User: This site on a rubrerythrin diiron-binding domain-containing protein from Actinomycetota mixes greasy and charged side chains along its helices. How can an antibody Fv cover the first kind without stranding the second?

Target: MMLVEQAYCDALRIAFEFEHNGEVFYRQLIDKVTDPFAKKVLVFLADEEVEHTRKIVAFNDHLLGNGDFDIATECSLDLTDRIQKLVEDRMKSTEKGVEPLADDIDIYDIALTMETRSYELYEKALEEAEDERVETFFRFMVAEEQQHYDLLANSKKYLTDPAYYFAEYGGWIFG

Starting antibody: VH: QVQLQESGPGLVAPSQSLSITCTVSGFYIFLTAMNWVRQPPGKGLEWLGMIWLPRTKYYNSALKSRLSISKDNSKSQVFLKMNSLHTDDTARYYCARVFFDGIDYWGQGTTVTVSS VL: DIVLTQSPASLSASVGETVTITCRASGNRIVKLAWYQQKQGKSPQLLVYYAIILADGVPSRFSGSGSGTQYSLKINSLQPDDFGSYYCQHAEYPSTFGGGTKLEIK

Predicted structure:
């Protein structure tokens, strides 16, 4: 059983609070967009916040000796594939020339701001981490939040220029 | 439970300095931005400054030369210092936590009166 | 620094009415706009952040909106507990507050 610094537990508690409120945040935005793809992106991100809260709890329990946390399974890189599928399903179902709604674009700007705050939270926690398991977990979370940001940024660009920007950025790796 | 409690001098003479301590419980202040806000009697809210990390600080532009904000993560405390006090600095001073670019928790505030 | 101009400065209304309070930003559109309620003798409480998102526990009869540089807080079906002062905030740093709107019972 490894001893856990109080600072790591406190950081995970803040992270849990952030991700839980992040789910509520995304669920509120779903009702404010009209574009069906924007709704799907926001639903996807809300579900990602729920998965993040589960991982935070499981990792905190692991640090306290109360369970296993398999880093190789839990911190996998499958998010890129799931995002690509979401984007590909949109491209199949949407005719070219659909005009974006100005309000939907404003909603993306709000979401991008929130994802920037999530990225900064984990980046700062990572900078202070000295335990290898904690570094690995927070590095994974930083990469996840970067991909959420890129999904939102590319989705915004797709609404305004679908042929150009998704082709260039649809496979962006986190990092 | 999240709690923020300000402790200050109450009465201070003009030209002297003000020091207020905000003691926090129920969350880890290292990863959260902390703000200071004041409210003169019968008037509106005035933002004073913020601290997130030791080198990440912002101050009200008009008051910047007189303000200093710092924090001690190990004691869960945030500090406000204001120099060269004027009677116009009489106000209720709040510390506050920022979450998602909104202030979601406020202390009760402490009243500081600047008078001869 | 961004200047936030709130209007009206004061407003009288009856329980059950719907009121709208506005906040106009100098300069460009802002994303990080918050609304606060302050009851007399109490600390402010967050109502809305990012212009349109309700804070936890805030009743759905409150709503925020914004277009261009103008932002609004709407209160449907006023309750006795809603009377007090309301402030908008530009939550970029350096931050600023609006001058406030006092909502009084008629």
């Amino acid at each position: 059983m490894m001893l856990v610094e109080q600072a790591y537990c406190d950081a995970l508690r803040i992270a849990f609070e952030f991700e839980h409120n992040g789910e509520v945040f995304y669920r509120q935005l779903i009702d404010k967009v009209t574009d069906p793809f924007a709704k799907k992106v926001l639903v996807f991100l809300a579900d990602e916040e729920v998965e993040h809260t589960r991982k935070i709890v499981a990792f905190n329990d692991h640090l306290l000796g109360n369970g296993d946390f398999d880093i190789a399974t839990e911190c996998s890189l499958d998010l890129t594939d799931r995002i690509q599928k979401l984007v590909e399903d949109r491209m199949k179902s949407t005719e070219k020339g659909v005009e974006p709604l100005a309000d939907d674009i404003d909603i993306y700007d709000i979401a991008l701001t929130m994802e920037t705050r999530s990225y900064e939270l984990y980046e700062k926690a990572l900078e202070e981490a000295e335990d290898e398991r904690v570094e690995t977990f927070f590095r994974f979370m930083v990469a996840e939040e970067q991909q959420h940001y890129d999904l939102l940024a590319n989705s915004k660009k797709y609404l305004t220029d679908p042929a150009y920007y998704f082709a260039e950025y649809g496979g962006w790796i986190f990092g | 439970q999240v709690q923020l409690q300000e402790s200050g001098p109450g009465l201070v003479a003009p030209s002297q300095s003000l020091s207020i301590t905000c003691t926090v419980s129920g969350f880890y202040i290292f990863l959260t931005a902390m703000n200071w806000v004041r409210q003169p009697p019968g008037k509106g809210l005035e933002w004073l400054g913020m601290i997130w990390l030791p080198r990440t600080k912002y101050y009200n532009s008009a008051l910047k030369s007189r303000l200093s904000i710092s924090k001690d993560n190990s004691k869960s405390q945030v500090f406000l210092k204001m120099n060269s006090l004027h009677t116009d600095d009489t106000a209720r001073y709040y510390c506050a936590r920022v979450f998602f670019d909104g202030i979601d928790y406020w202390g009760q505030g402490t009243t500081v009166t600047v008078s001869s | 620094d961004i200047v936030l101009t709130q209007s009206p400065a004061s407003l009288s209304a009856s329980v059950g009415e719907t009121v709208t309070i506005t906040c106009r930003a100098s300069g460009n559109r802002i994303v990080k706009l918050a609304w606060y309620q302050q009851k007399q003798g109490k600390s402010p409480q967050l109502l809305v952040y990012y212009a349109i998102i309700l804070a936890d526990g805030v009743p759905s009869r409150f709503s925020g909106s914004g277009s261009g540089t103008q932002y609004s807080l709407k209160i449907n079906s006023l309750q006795p507990d809603d009377f007090g002062s309301y402030y908008c905030q530009h939550a970029e740093y350096p931050s600023t507050f609006g001058g406030g709107t006092k909502l009084e019972i008629k």

Advisor: It needs nonpolar packing alongside complementary charges. The structures and binding effects discussed here, however believable, are computed rather than measured. Numbering runs sequentially along each chain, with antibody residues marked heavy or light. Each trial mutates the parent, the best design so far.

User: Light V31 touches target I110, and light I52 touches target K32 and I110. For binding, is light V31→K with I52→V an upgrade or a downgrade?

Advisor: A large predicted downgrade. No reliable pose emerges, so the cause is uncertain, but adding charge and trimming carbon beside target I110 may spoil a nonpolar patch.

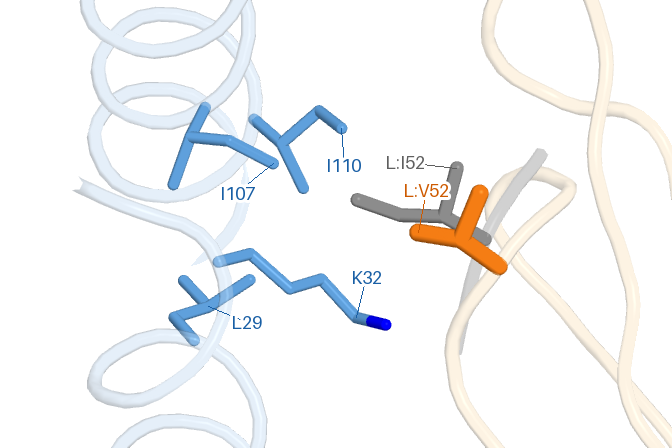
Light I52→V near target K32 and I110, with the old side chain gray, the new one orange and target residues blue. Each close-up shows one of several predicted models, with close polar atoms joined by dashes; some don't hold up in repeat predictions, and the text doesn't count them.

User: Heavy L31 nestles among target A11, I14, L121, K124 and A125. Would heavy L31→F, with light I52→H beside target K32 and I110, make the binder better?

Advisor: Probably not; it looks far worse, and the complex cannot be modelled confidently. Phenylalanine may crowd leucine's niche, or histidine may be too polar for its patch.

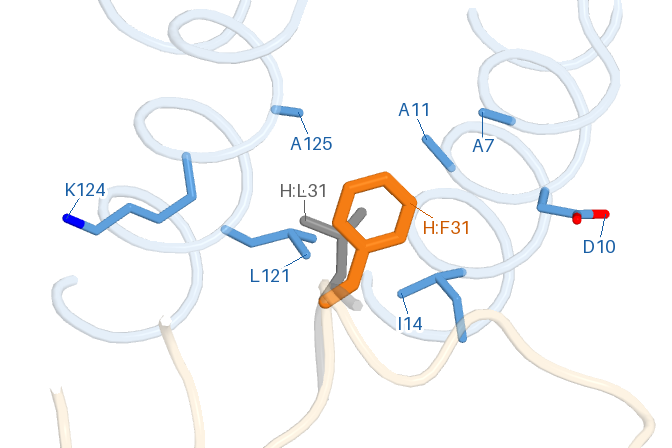
Heavy L31→F, laid onto the parent's pose, among target A11, I14, L121, K124 and A125.

User: Heavy F27 grazes target I14, and heavy W52 rests against target E120 and K124. Heavy F27→L with W52→N would impair recognition. True?

Advisor: Not true; predicted recognition stays steady, and the parent stands. The leucine has no lasting contact, and the asparagine just brushes target K124. Heavy L31 loses target A11 while heavy Y28 gains target R13 and I14, perhaps compensating.

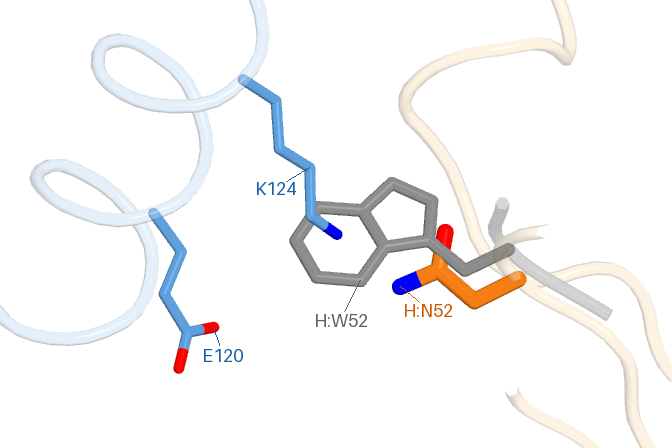
Heavy W52→N beside target E120 and K124.

User: Heavy L53 lies against target K124, and heavy F99 against target E17, F18 and N21. What do heavy L53→M and F99→M do to affinity?

Advisor: They raise predicted affinity, and both enter the parent. Heavy M53 keeps target K124, heavy M99 settles against target I14 and F18, and heavy F100 loses target G22. Flexible methionine may fit the nonpolar surface better than a rigid ring, though neither mutation is tested alone.

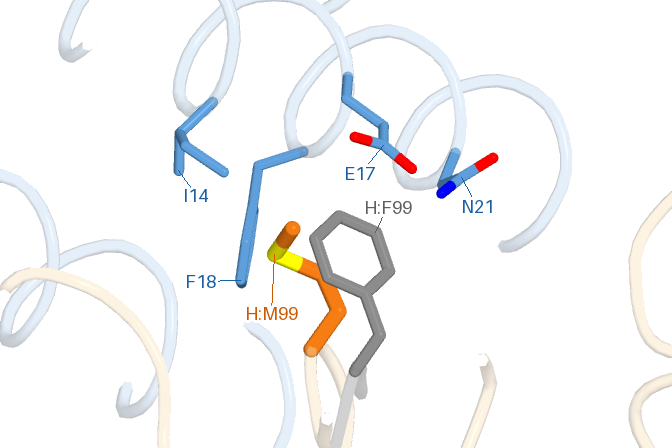
Heavy F99→M among target I14, E17, F18 and N21.

User: Heavy F27 now leans on target I14, and light R29 forms a salt bridge with target D106. Would you expect heavy F27→Y with light R29→D to loosen the hold?

Advisor: Yes, the modelled hold loosens, so neither is kept. The tyrosine still meets target I14, joined by heavy T32, while heavy Y28 loses target A11. The aspartate finds no steady partner. Reversing the charge facing target D106 is the likelier culprit.

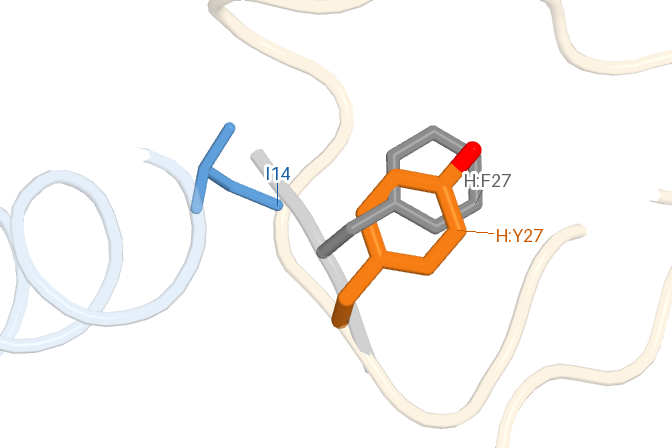
Heavy F27→Y next to target I14.

User: Light Y50 covers target F25, I110, T113 and M114. Does light Y50→S, with light R29→H at the bridge to target D106, improve recognition?

Advisor: No, predicted recognition worsens sharply, leaving no trustworthy pose. Serine is probably too small to replace the ring's packing, and mostly neutral histidine is a poor salt-bridge partner.

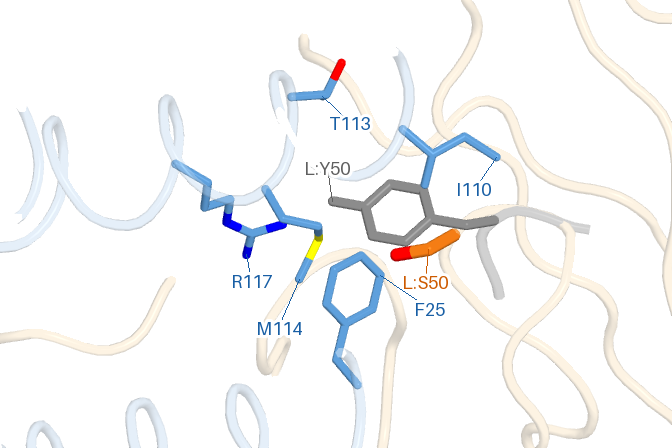
Light Y50→S facing target F25, I110, T113 and M114.

User: Heavy F27 contacts target I14, and heavy Y105 skims target E17. For binding, is heavy F27→S with Y105→K an upgrade or a downgrade?

Advisor: Neither; the prediction is a sideways move, and the parent stays. The serine only grazes target I14, and the lysine forms no steady pair with target E17. Both rings seem peripheral.

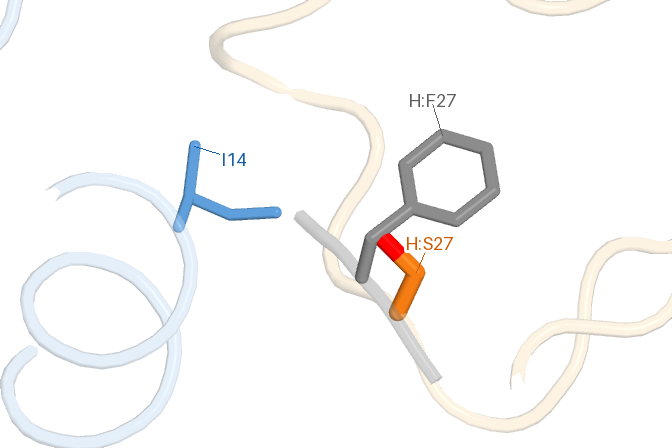
Heavy F27→S beside target I14.

User: Heavy F30 touches target K124 and E128, and heavy M53 shares that lysine. Would heavy F30→S with M53→F make the binder better?

Advisor: Probably not; predicted binding looks unchanged, so neither is adopted. The serine and heavy Y28 hydrogen-bond to target E128, while the new phenylalanine lies against target E120 and K124. These gains may simply offset the lost packing.

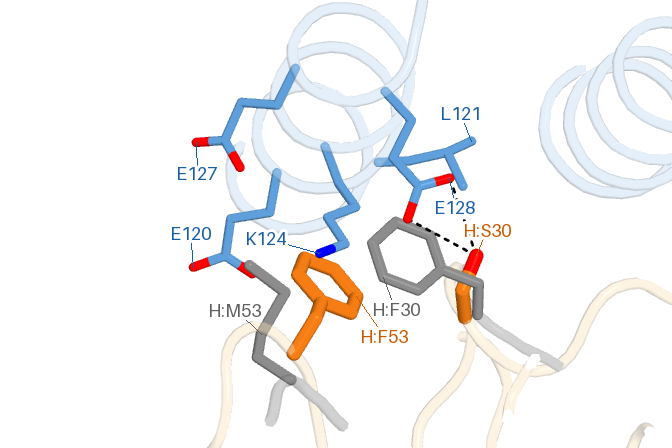
Heavy M53→F and F30→S near target E120, K124 and E128.

User: Heavy Y28 sits on target D10 and A11, and heavy F100 on target F18 and N21. Heavy Y28→V with F100→M would impair recognition. True?

Advisor: Not true; computed recognition holds level, and the parent remains. The valine keeps only target D10, while the methionine retains target F18 and N21 and adds F25 and M114. Wider reach at one position may balance shrinkage at the other.

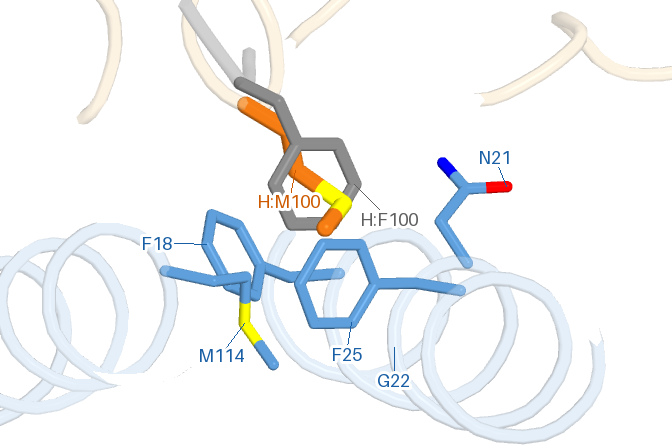
Heavy F100→M among target F18, N21, F25 and M114.

User: Heavy W52 contacts target E120, and light I53 spans target F25, Q28 and L29. What do heavy W52→S and light I53→V do to affinity?

Advisor: Nothing meaningful; predicted affinity holds steady, and neither carries forward. The serine loses contact, the valine keeps only target F25, and heavy Y28 loses target A11. Light Y49 gains target F25, possibly compensating, and the tryptophan again looks dispensable.

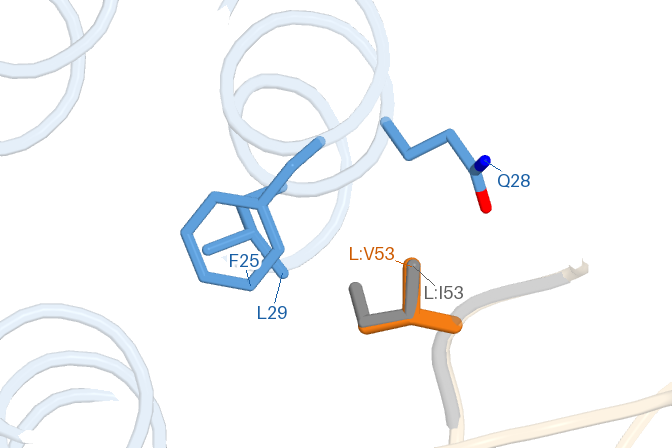
Light I53→V near target F25, Q28 and L29.

User: Take heavy W52 again, on target E120, and light Y50, on target F25, I110, T113 and M114. Would you expect heavy W52→R with light Y50→V to loosen the hold?

Advisor: Yes, the predicted hold loosens greatly, with no dependable pose. Both trials that remove light Y50 fare badly, suggesting its broad ring matters, although the arginine could also be repelled by target K124.

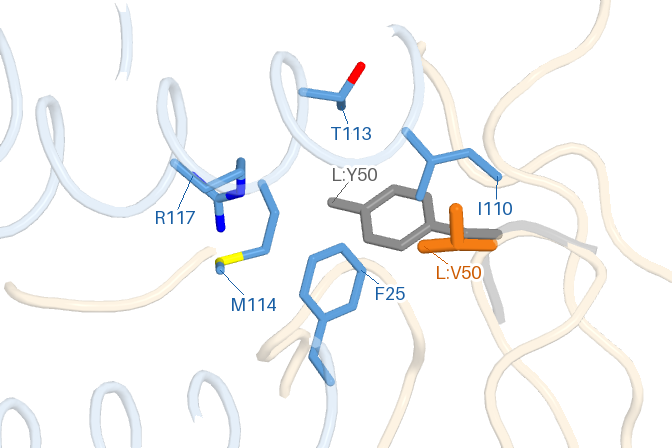
Light Y50→V, laid onto the parent's pose, facing target F25, I110, T113 and M114.

User: Heavy F30 meets target K124 and E128, and light I52 meets target K32 and I110. Does heavy F30→W with light I52→M confer improved recognition?

Advisor: No, modelled recognition worsens, so the parent stands. The tryptophan touches target A11, A125 and E128, and the methionine adds target I107. However, heavy Y28, L31 and D101 lose packing against target A11, K124 and R117, respectively. Bulkier or longer side chains may push their neighbours out of place.

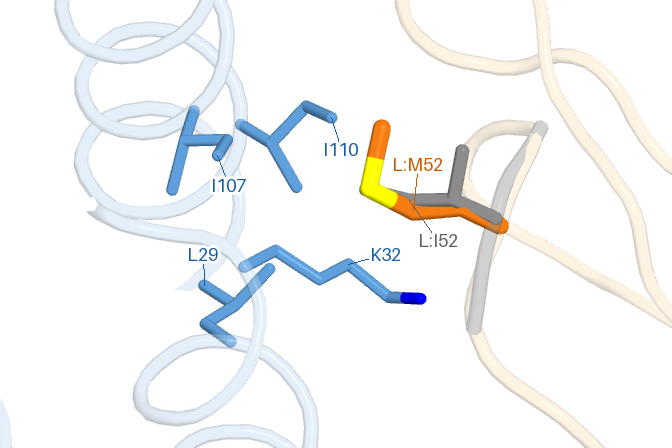
Light I52→M beside target K32, I107 and I110.

User: Heavy M53 rests on target K124, which heavy P54 just brushes. For binding, is heavy M53→L with P54→S an upgrade or a downgrade?

Advisor: Neither; it is a predicted sideways move and is not kept. The leucine skims target E120, L121 and K124, and the serine has no stable contact. Restoring leucine appears to cost little, hinting that heavy F99→M drives the earlier gain, though the serine clouds the comparison.

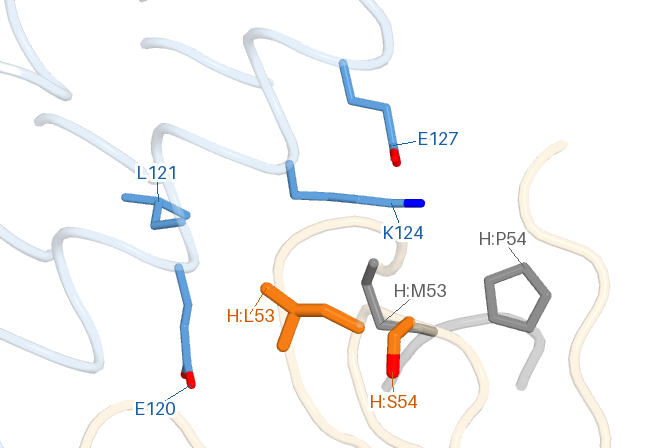
Heavy M53→L and P54→S near target E120, L121 and K124.

User: Heavy Y28 lies on target D10 and A11, while heavy T32 scarcely reaches target I14. Would heavy Y28→P with T32→L make the binder better?

Advisor: Probably, yes; predicted binding improves, and both are kept. The proline preserves both contacts, and the leucine presses against target I14 and F18. Heavy M99 gives up target I14, while heavy F100 gains target R117. Leucine plausibly covers this greasy patch better than threonine, and proline may stiffen the loop, but their contributions cannot be separated.

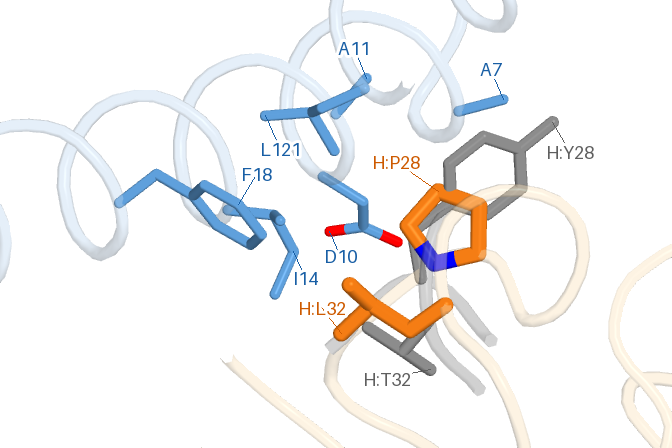
Heavy Y28→P and T32→L near target D10, A11, I14 and F18.

User: Which design is best overall?

Advisor: The one carrying heavy Y28→P, T32→L, L53→M and F99→M. It is predicted to bind better than the start, with a confidently modelled interface.

Final antibody: VH: QVQLQESGPGLVAPSQSLSITCTVSGFPIFLLAMNWVRQPPGKGLEWLGMIWMPRTKYYNSALKSRLSISKDNSKSQVFLKMNSLHTDDTARYYCARVMFDGIDYWGQGTTVTVSS VL: DIVLTQSPASLSASVGETVTITCRASGNRIVKLAWYQQKQGKSPQLLVYYAIILADGVPSRFSGSGSGTQYSLKINSLQPDDFGSYYCQHAEYPSTFGGGTKLEIK

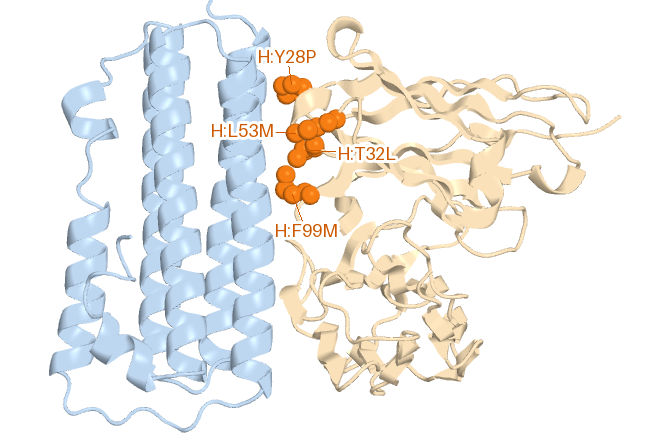
The final complex, with the target pale blue, the antibody pale orange and side chains that differ from the start as orange spheres.

User: What does this target want from a binder?

Advisor: The predictions favor nonpolar coverage of two patches. Around target I14, F18 and L121, they favor leucines at heavy 31 and 32, methionine at heavy 99, and phenylalanine or methionine at heavy 100. Around target F25, I110 and M114, they favor the broad ring of light Y50, flanked by branched, nonpolar light V31 and I52. Salt bridges complete the modelled interface: heavy R97 to target E17, heavy D101 to target R117, and light R29 to target D106.

Heavy 27 and 52 appear to tolerate smaller side chains. The predictions discourage shrinking light Y50, replacing light I52, adding charge at light 31, removing the positive charge at light 29, and enlarging heavy 30 or 31. Because the mutations come in pairs, each of these single-position preferences remains an inference.